Client: The target is an isochorismatase from Pseudoalteromonas, possibly just one domain of it: MSKLNETEIKKQLSDLMPFHQGEIHDSDNLIALGLDSMSILKLLNQWRSRGADVSFSALVEEPTLAAWKNKLLS

The starting antibody Fv, numbered sequentially along each chain, is: VH: EVQLVQSGAEVKKPGASVKVSCEASGYTLTNYLINWVRQATGQGPEWMGWMLPVIDLTGYAQKFQGRVTLTGDTSISTAYMELSSLRSEDTAVYYCARYPITITPGAVSAFDLWGRGTLVTVSS VL: DIVMTQSPSILSASVGDRVTITCRASQTVKSYLAWYQQKPAEAPKLLIYKASNLYSGVPSRFSGSGSGTEFTLTISSLQPDDFGIYYCQQNYDLLFNFGQGTKVEIK

Modelled complex:
């Protein structure tokens, strides 16, 4: 199984949101912070290649760090 | 007009490869996946993979992983599907179709535009 | 992979009939379900997206309903132009699995 953890997820998100500075909090809306659909798709591909079973639509419907951690860190 | 224009029919022998093109016109590729779907006579459509040309990203159906290669060239608004090690079971019509990859609430989350199809016949 | 199963496989009907086609997903796709119509020798064309939204230019006699794992396509009064094959498709996870199809033919 993937060794995905919260620190890695935050790093990946930070790298894809060049206009956001500072910490990403659990309740932050990642789309509102500047994460676009192409970035979400890149992350999805990466996470799926490591065995994550996560849908694009699920990520878009609940675009918070908390919701994404729950889906990814099973 | 908004359309997907596919290359012409192909006849191939077993073991060969085929490369089908799909040219988008009348819209920008920026927020659209180009999907590839094949359909053998009397069968349902079978999704093969998607290509996002603007960032050179792909997603493949597991069944076709290793045999299909999807590429794109944004300078000519064209996506390509190459299928290798052809067998008679690969005889089908191959379609390209677009899917909007946007998070806008009104978006048409479906294949709203299809090419007319490219018949690929694999025979000895 | 999410397996999409349609029923019936073949549906014989007359002009004017109310036609209902069902589609079942092996796991939830929420509302991310599309319906397509295919005529002989043509590409499929979109009818319904996101389970219940009528695509632009599609006659209002077509409607879709359902969520989760169970979906229906209804044609309220079948017209001659409606004979063909209908496919459901999930697009919840961008792996775009299709159903096996339902042929609607003249009774």
């Amino acid at each position: 199984m993937s060794k995905l953890n919260e620190t890695e997820i935050k790093k990946q998100l930070s790298d894809l949101m060049p206009f956001h500075q500072g910490e990403i909090h659990d309740s932050d809306n990642l789309i509102a912070l500047g994460l676009d659909s192409m970035s979400i798709l890149k992350l999805l591909n990466q996470w799926r290649s490591r065995g994550a079973d996560v849908s694009f639509s699920a990520l878009v419907e609940e675009p918070t760090l908390a919701a994404w951690k729950n889906k990814l860190l099973s | 007009e908004v359309q997907l224009v596919q290359s012409g029919a192909e006849v191939k022998k077993p073991g060969a490869s085929v490369k089908v093109s799909c040219e988008a016109s009348g819209y920008t590729l920026t927020n659209y996946l180009i999907n590839w779907v094949r359909q053998a006579t009397g069968q349902g459509p079978e999704w093969m993979g998607w290509m996002l040309p603007v960032i050179d990203l792909t997603g493949y159906a597991q069944k076709f992983q290793g045999r299909v290669t999807l590429t794109g060239d944004t300078s000519i608004s064209t996506a390509y599907m190459e299928l290798s090690s052809l067998r008679s079971e690969d005889t089908a019509v191959y379609y390209c179709a677009r899917y909007p990859i946007t998070i806008t609430p009104g978006a048409v989350s479906a294949f709203d535009l299809w090419g007319r199809g490219t018949l690929v016949t694999v025979s000895s | 992979d999410i397996v999409m199963t349609q029923s019936p496989s073949i549906l014989s009907a007359s002009v004017g009939d109310r036609v209902t086609i069902t589609c079942r997903a092996s796991q939830t796709v929420k509302s991310y379900l599309a319906w397509y119509q295919q005529k002989p020798a043509e590409a499929p064309k979109l009818l319904i997206y996101k389970a219940s939204n009528l695509y632009s230019g599609v006659p209002s006699r077509f409607s879709g309903s359902g969520s989760g794992t169970e979906f229906t396509l209804t044609i309220s009064s079948l017209q001659p132009d409606d004979f063909g094959i209908y496919y459901c498709q999930q697009n919840y996870d961008l792996l775009f699995n299709f159903g096996q199809g339902t042929k609607v033919e003249i009774k």

Consultant: Every structure and binding outcome here is predicted, and none is measured.

Client: The first trial is light Y92S. This CDR-L3 tyrosine lies against target S55 and S57, hydrogen bonding to S55 and, through its backbone, to S57. How does the variant fare against the starting template?

Consultant: It is predicted to fare worse. Serine keeps no lasting contact, probably because it is too small to cover the surface under the ring. The template stays.

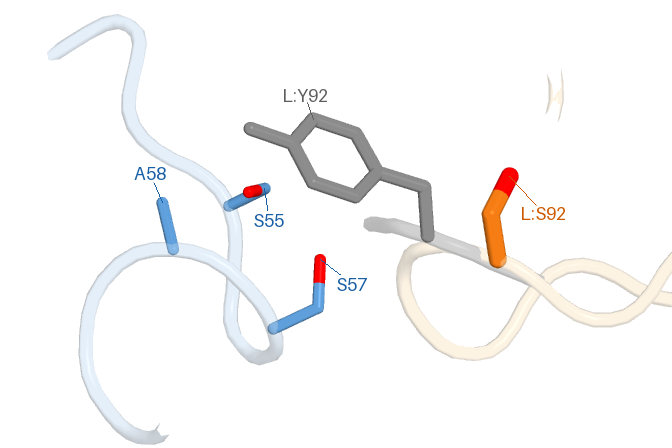
Light Y92S near target S55, S57 and A58, with the old side chain gray, the new one orange and the target blue. Only one of the repeated predictions is pictured each time, with dashes for its possible hydrogen bonds; the text goes by what most predictions agree on, which may be fewer bonds.

Client: Do heavy N31G, heavy G106T and light Y92F together make a weaker binder? Heavy N31 grazes target S37 and M38, heavy G106 has no stable contact, and light Y92 sits on target S55 and S57.

Consultant: Yes, weaker in the prediction, so we drop them. Heavy G31 only brushes target M38, and heavy T106 engages nothing. Light F92 still covers both serines but loses the hydrogen bond to target S55. This trial alone cannot assign blame.

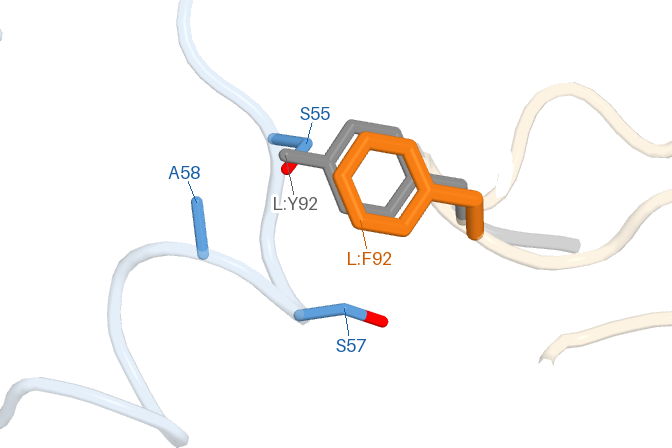
Light Y92F beside target S55, S57 and A58.

Client: Take heavy L33V, heavy I101W and light D93L. Heavy L33 skims target L41. Heavy I101, in CDR-H3, rests on target L41 and F56, its backbone bonding to S37. Light D93 contacts target S55, its backbone bonding to R48. Is the variant less effective?

Consultant: Yes, it is predicted to be far less effective, and we discard it. No reliable binding pose emerges. Tryptophan may crowd its site, or leucine may suit polar surroundings poorly.

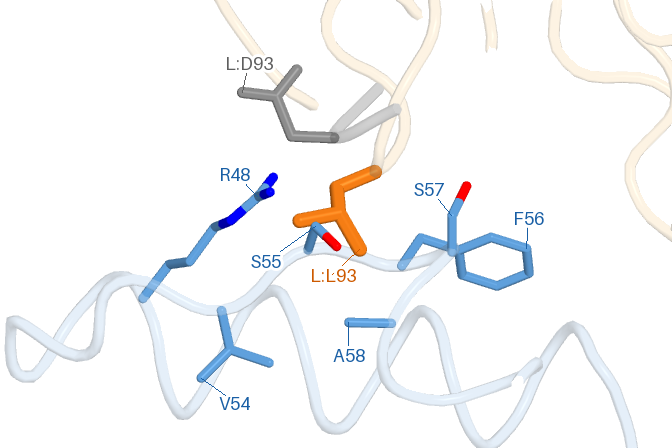
Light D93L, overlaid on the earlier pose, with target R48 and V54 through A58.

Client: Light N91 only just reaches target S57. Does light N91E strengthen binding?

Consultant: No, predicted binding gets weaker, and the template stands. Glutamate makes the same marginal contact, so the contacts don't explain the loss.

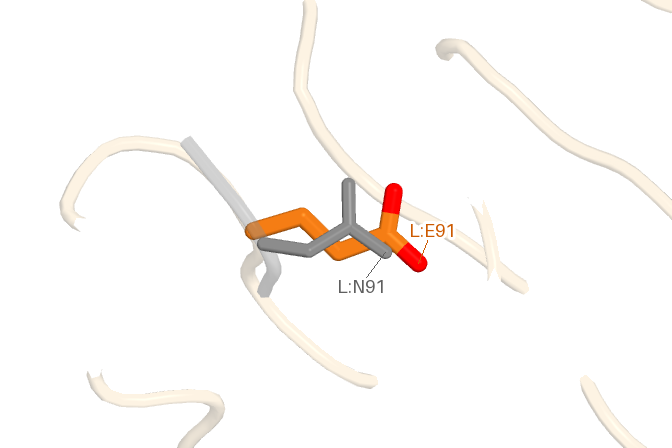
Light N91E, with no target residue close enough to draw.

Client: Consider heavy L33M, heavy L57E and light Y32F. Heavy L33 grazes target L41, and heavy L57, in CDR-H2, lies along target L41, K42 and N45. Light Y32, in CDR-L1, covers target S57 and E61 and hydrogen bonds to E61. Does the variant hold on more tightly?

Consultant: Seemingly not; its predicted grip loosens greatly, so we reject it. It finds no dependable pose. Putting a charge beside target L41 and removing the hydroxyl that suits E61 are both plausible costs.

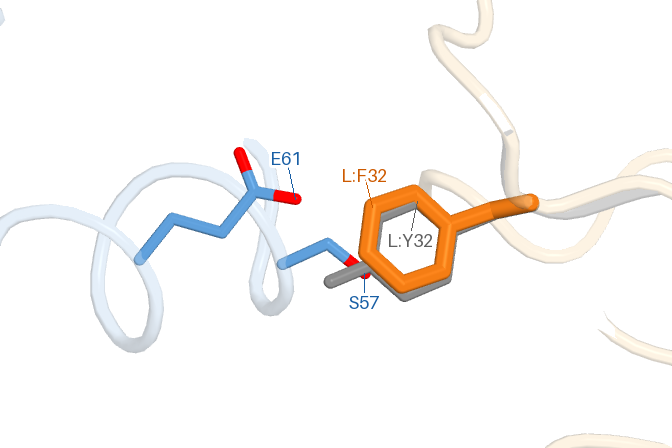
Light Y32F, overlaid on the earlier pose, with target S57 and E61.

Client: How's binding affected by light Y92F alone, where the tyrosine contacts target S55 and S57?

Consultant: It isn't, really, in the prediction, and we keep tyrosine. Phenylalanine preserves the packing and the backbone bonds to target S57, losing just the bond to S55. The ring seems to matter more than the hydroxyl, which points to the heavy changes as the trouble in the second trial.

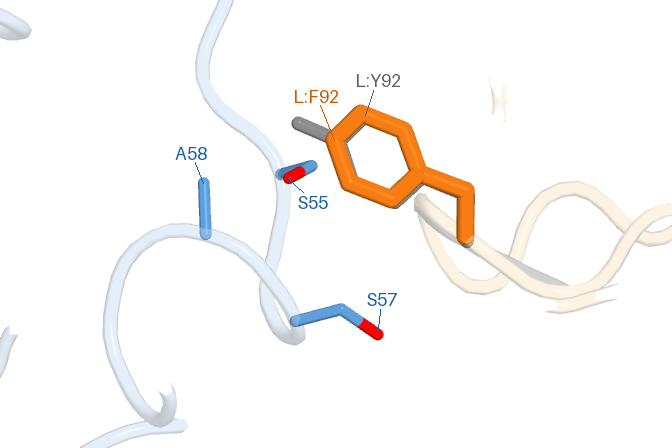
Light Y92F with target S55, S57 and A58.

Client: How do light N91H, Y92W and L95I fare together? Light N91 brushes target S57, light Y92 lies on target S55 and S57, and light L95 grazes target R48.

Consultant: They are predicted to fare better, and become the template. Light W92 gives up the tyrosine's hydrogen bonds and spreads across target S57, A58 and E61. Light H91 stays marginal, light I95 has no persistent contact, and heavy L52 now meets target M38. The broader ring is a likely contributor, though it is not tested alone.

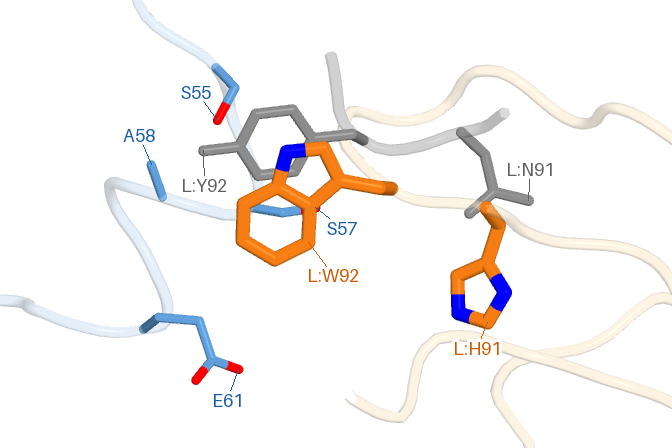
Light Y92W and N91H with target S55, S57, A58 and E61.

Client: Heavy P100, in CDR-H3, has no stable target contact. Does heavy P100D make a weaker binder?

Consultant: No, a stronger one by prediction, and it joins the template. Aspartate makes no stable contact either, so the contacts offer no explanation. Replacing proline might let the loop settle differently.

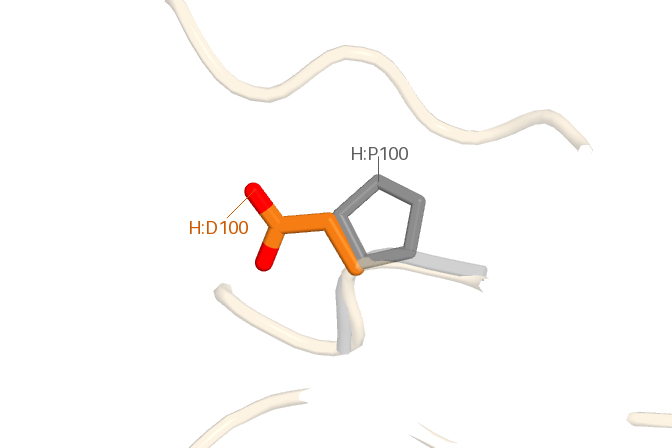
Heavy P100D, with no target residue near enough to show.

Client: Take heavy L52K, light Y32F and light D93S. Heavy L52 rests on target M38, and light Y32 on target S57 and E61. In this template, light D93 forms a salt bridge with target R48, contacts S55 and hydrogen bonds with F56 and S57. Is the variant less effective?

Consultant: Yes, much less in the prediction, so the template stays. No convincing pose appears. Serine cannot form that salt bridge, phenylalanine cannot hydrogen bond to target E61, and lysine may be unwelcome beside target M38. Any of these could contribute.

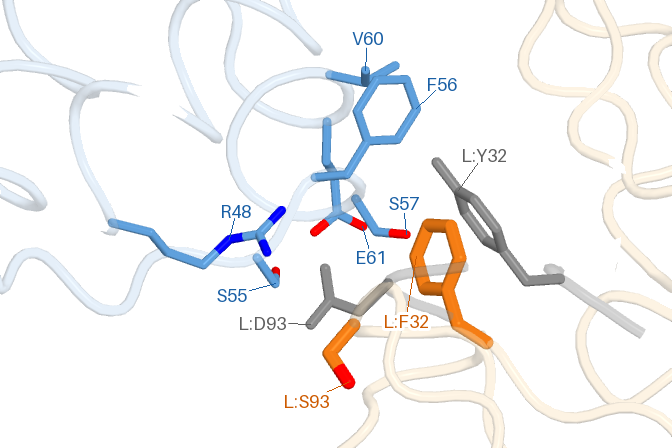
Light Y32F and D93S with target R48, S55, F56, S57, V60 and E61.

Client: Do heavy T30W, heavy I103Y and light W92N strengthen binding? Heavy T30 skims target M38, heavy I103 nestles against target I31, S37 and V60, and light W92 covers target S57, A58 and E61.

Consultant: No, predicted binding gets far weaker, and none is kept. Heavy W30 remains peripheral. Heavy Y103 leaves target I31 and S37 for F56, while keeping V60. Light N92 trades the ring's packing for a hydrogen bond to target S57. Poorer nonpolar fit at either of these last sites may be responsible.

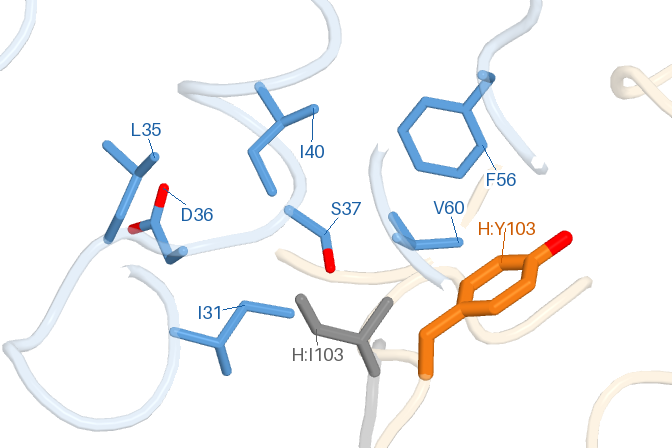
Heavy I103Y among target I31, L35, D36, S37, I40, F56 and V60.

Client: What about heavy I55L, light Y32Q and light D93Y? Heavy I55 lies on target M38 and K42, light Y32 hydrogen bonds to target E61, and light D93 pairs with target R48. Is the hold tighter?

Consultant: Seemingly not; the modelled grip is far looser, so we pass over it. There is no trustworthy pose to inspect. Losing both the ring at light 32 and the charge at light 93 looks costlier than the conservative heavy change, but that is inference.

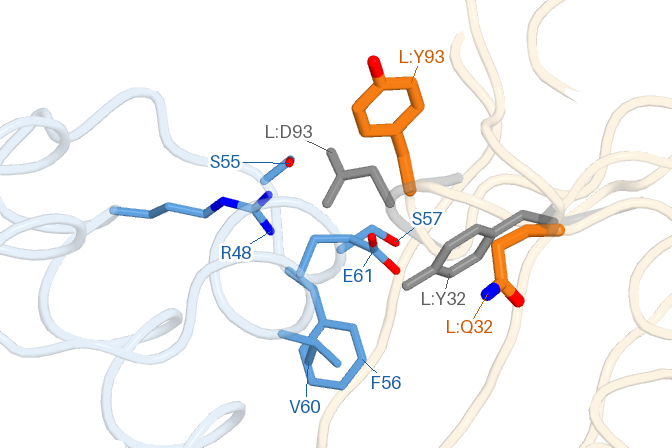
Light D93Y and Y32Q, overlaid on the earlier pose, with target R48, S55, F56, S57, V60 and E61.

Client: How's binding affected by heavy L52Q, I101V and I103L? Heavy L52 contacts target M38, heavy I101 contacts target S37, L41 and F56, and heavy I103 contacts target I31, S37 and V60.

Consultant: Positively, the prediction says, and this becomes the template. Heavy Q52 stays on target M38. Heavy V101 lets go of target L41 but keeps its backbone bond to S37, and heavy L103 adds target D36. Heavy W50 and I55 gain contact with target L41. The heavy loops may sit more snugly, though no single change can be credited.

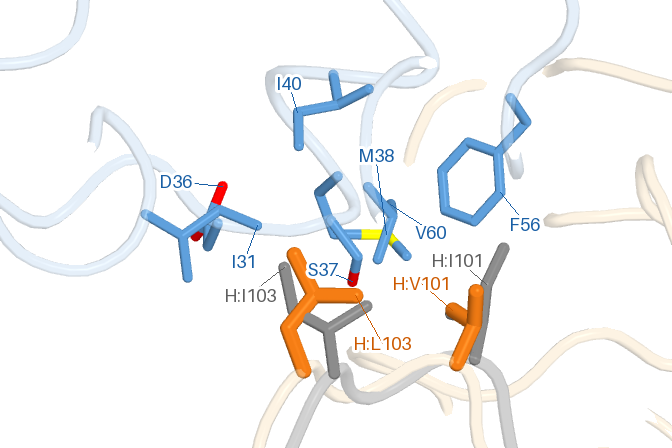
Heavy I103L and I101V with target I31, D36, S37, M38, I40, F56 and V60.

Client: How do light K30R, Y32P and D93T fare? Light K30 forms a salt bridge with target E61, light Y32 hydrogen bonds to that same residue, and light D93 bridges to target R48.

Consultant: They are predicted to fare far worse, and we drop them. The pose shifts, with light R30 merely grazing target S55 and light P32 grazing target S57. Light T93 meets target R48 without a salt bridge, and heavy V101 loses target S37. Removing the charge pairs probably unseats the binder.

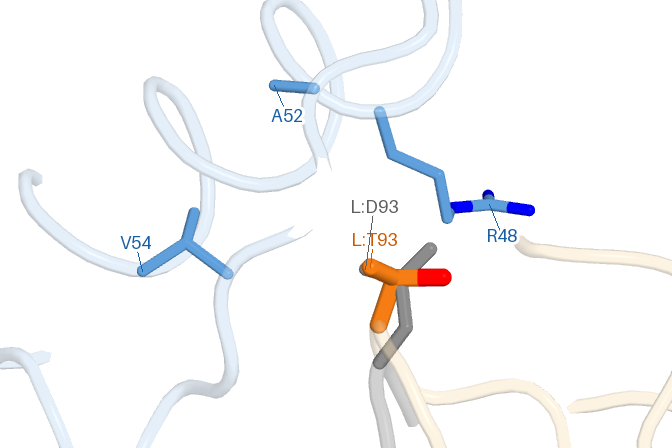
Light D93T, with the old binder overlaid on the new pose, near target R48, A52 and V54.

Client: Heavy V101 contacts target S37 and F56, with a backbone bond to S37. Does heavy V101I make a weaker binder?

Consultant: No, predicted binding is essentially unchanged, and valine stays. Isoleucine regains target L41 without evident benefit. This suggests the earlier gain owes more to heavy L52Q, I103L or both.

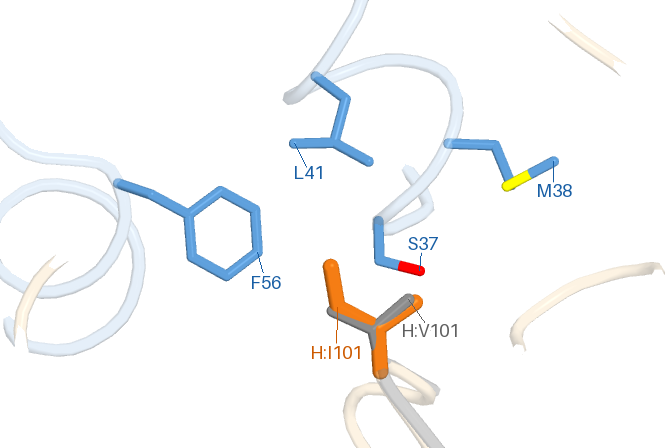
Heavy V101I with target S37, M38, L41 and F56.

Client: And does heavy V101L, replacing that same valine on target S37 and F56, render the binder less effective?

Consultant: No; it is predicted to be about equally effective, so we keep valine. Leucine no longer packs against target S37 but retains the backbone bond and the F56 contact. These shared features seem to matter more than branching.

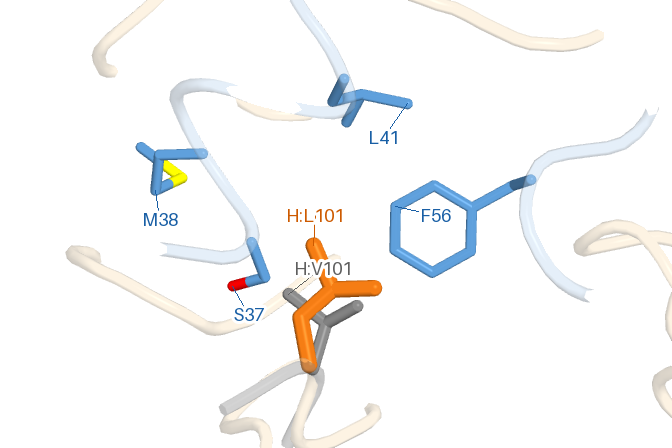
Heavy V101L beside target S37, M38, L41 and F56.

Client: Which design is best overall?

Consultant: The one carrying heavy L52Q, P100D, I101V and I103L with light N91H, Y92W and L95I. It is predicted to bind far better than the start, with a confidently modelled interface: VH: EVQLVQSGAEVKKPGASVKVSCEASGYTLTNYLINWVRQATGQGPEWMGWMQPVIDLTGYAQKFQGRVTLTGDTSISTAYMELSSLRSEDTAVYYCARYDVTLTPGAVSAFDLWGRGTLVTVSS VL: DIVMTQSPSILSASVGDRVTITCRASQTVKSYLAWYQQKPAEAPKLLIYKASNLYSGVPSRFSGSGSGTEFTLTISSLQPDDFGIYYCQQHWDLIFNFGQGTKVEIK

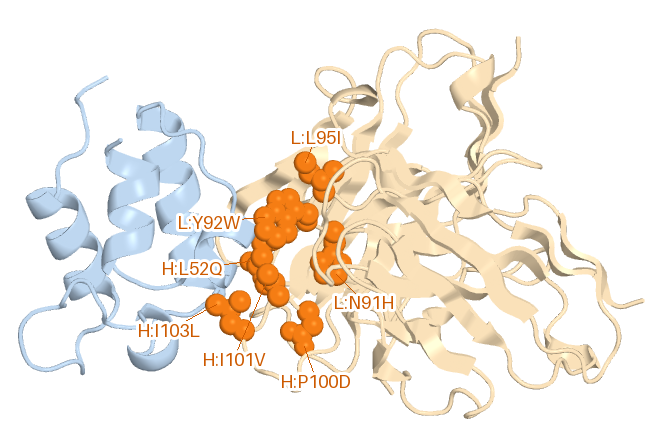
The final complex, with the target pale blue, the binder pale orange and side chains that differ from the start as orange spheres.

Client: What does this target want from a binder?

Consultant: The predictions favor mostly nonpolar cover over the target helix bearing M38, L41 and K42, supplied by heavy W50, I55 and L57, with Q52 alongside. They favor valine, isoleucine or leucine at heavy 101, against target F56 with a backbone bond to S37, and an aliphatic residue at heavy 103, against target I31 and V60. Aspartate beats proline at heavy 100 without a direct contact.

On the light chain, they favor an aromatic ring at 92 over target S57, K30 and Y32 engaging target E61, and D93 pairing with target R48. Avoid small polar residues at light 92 and glutamate at light 91. Be wary of large aromatics at heavy 101 or 103, charge at heavy 52 or 57, and replacing light Y32 or D93. All of those come with large predicted losses, although only in combination with other changes.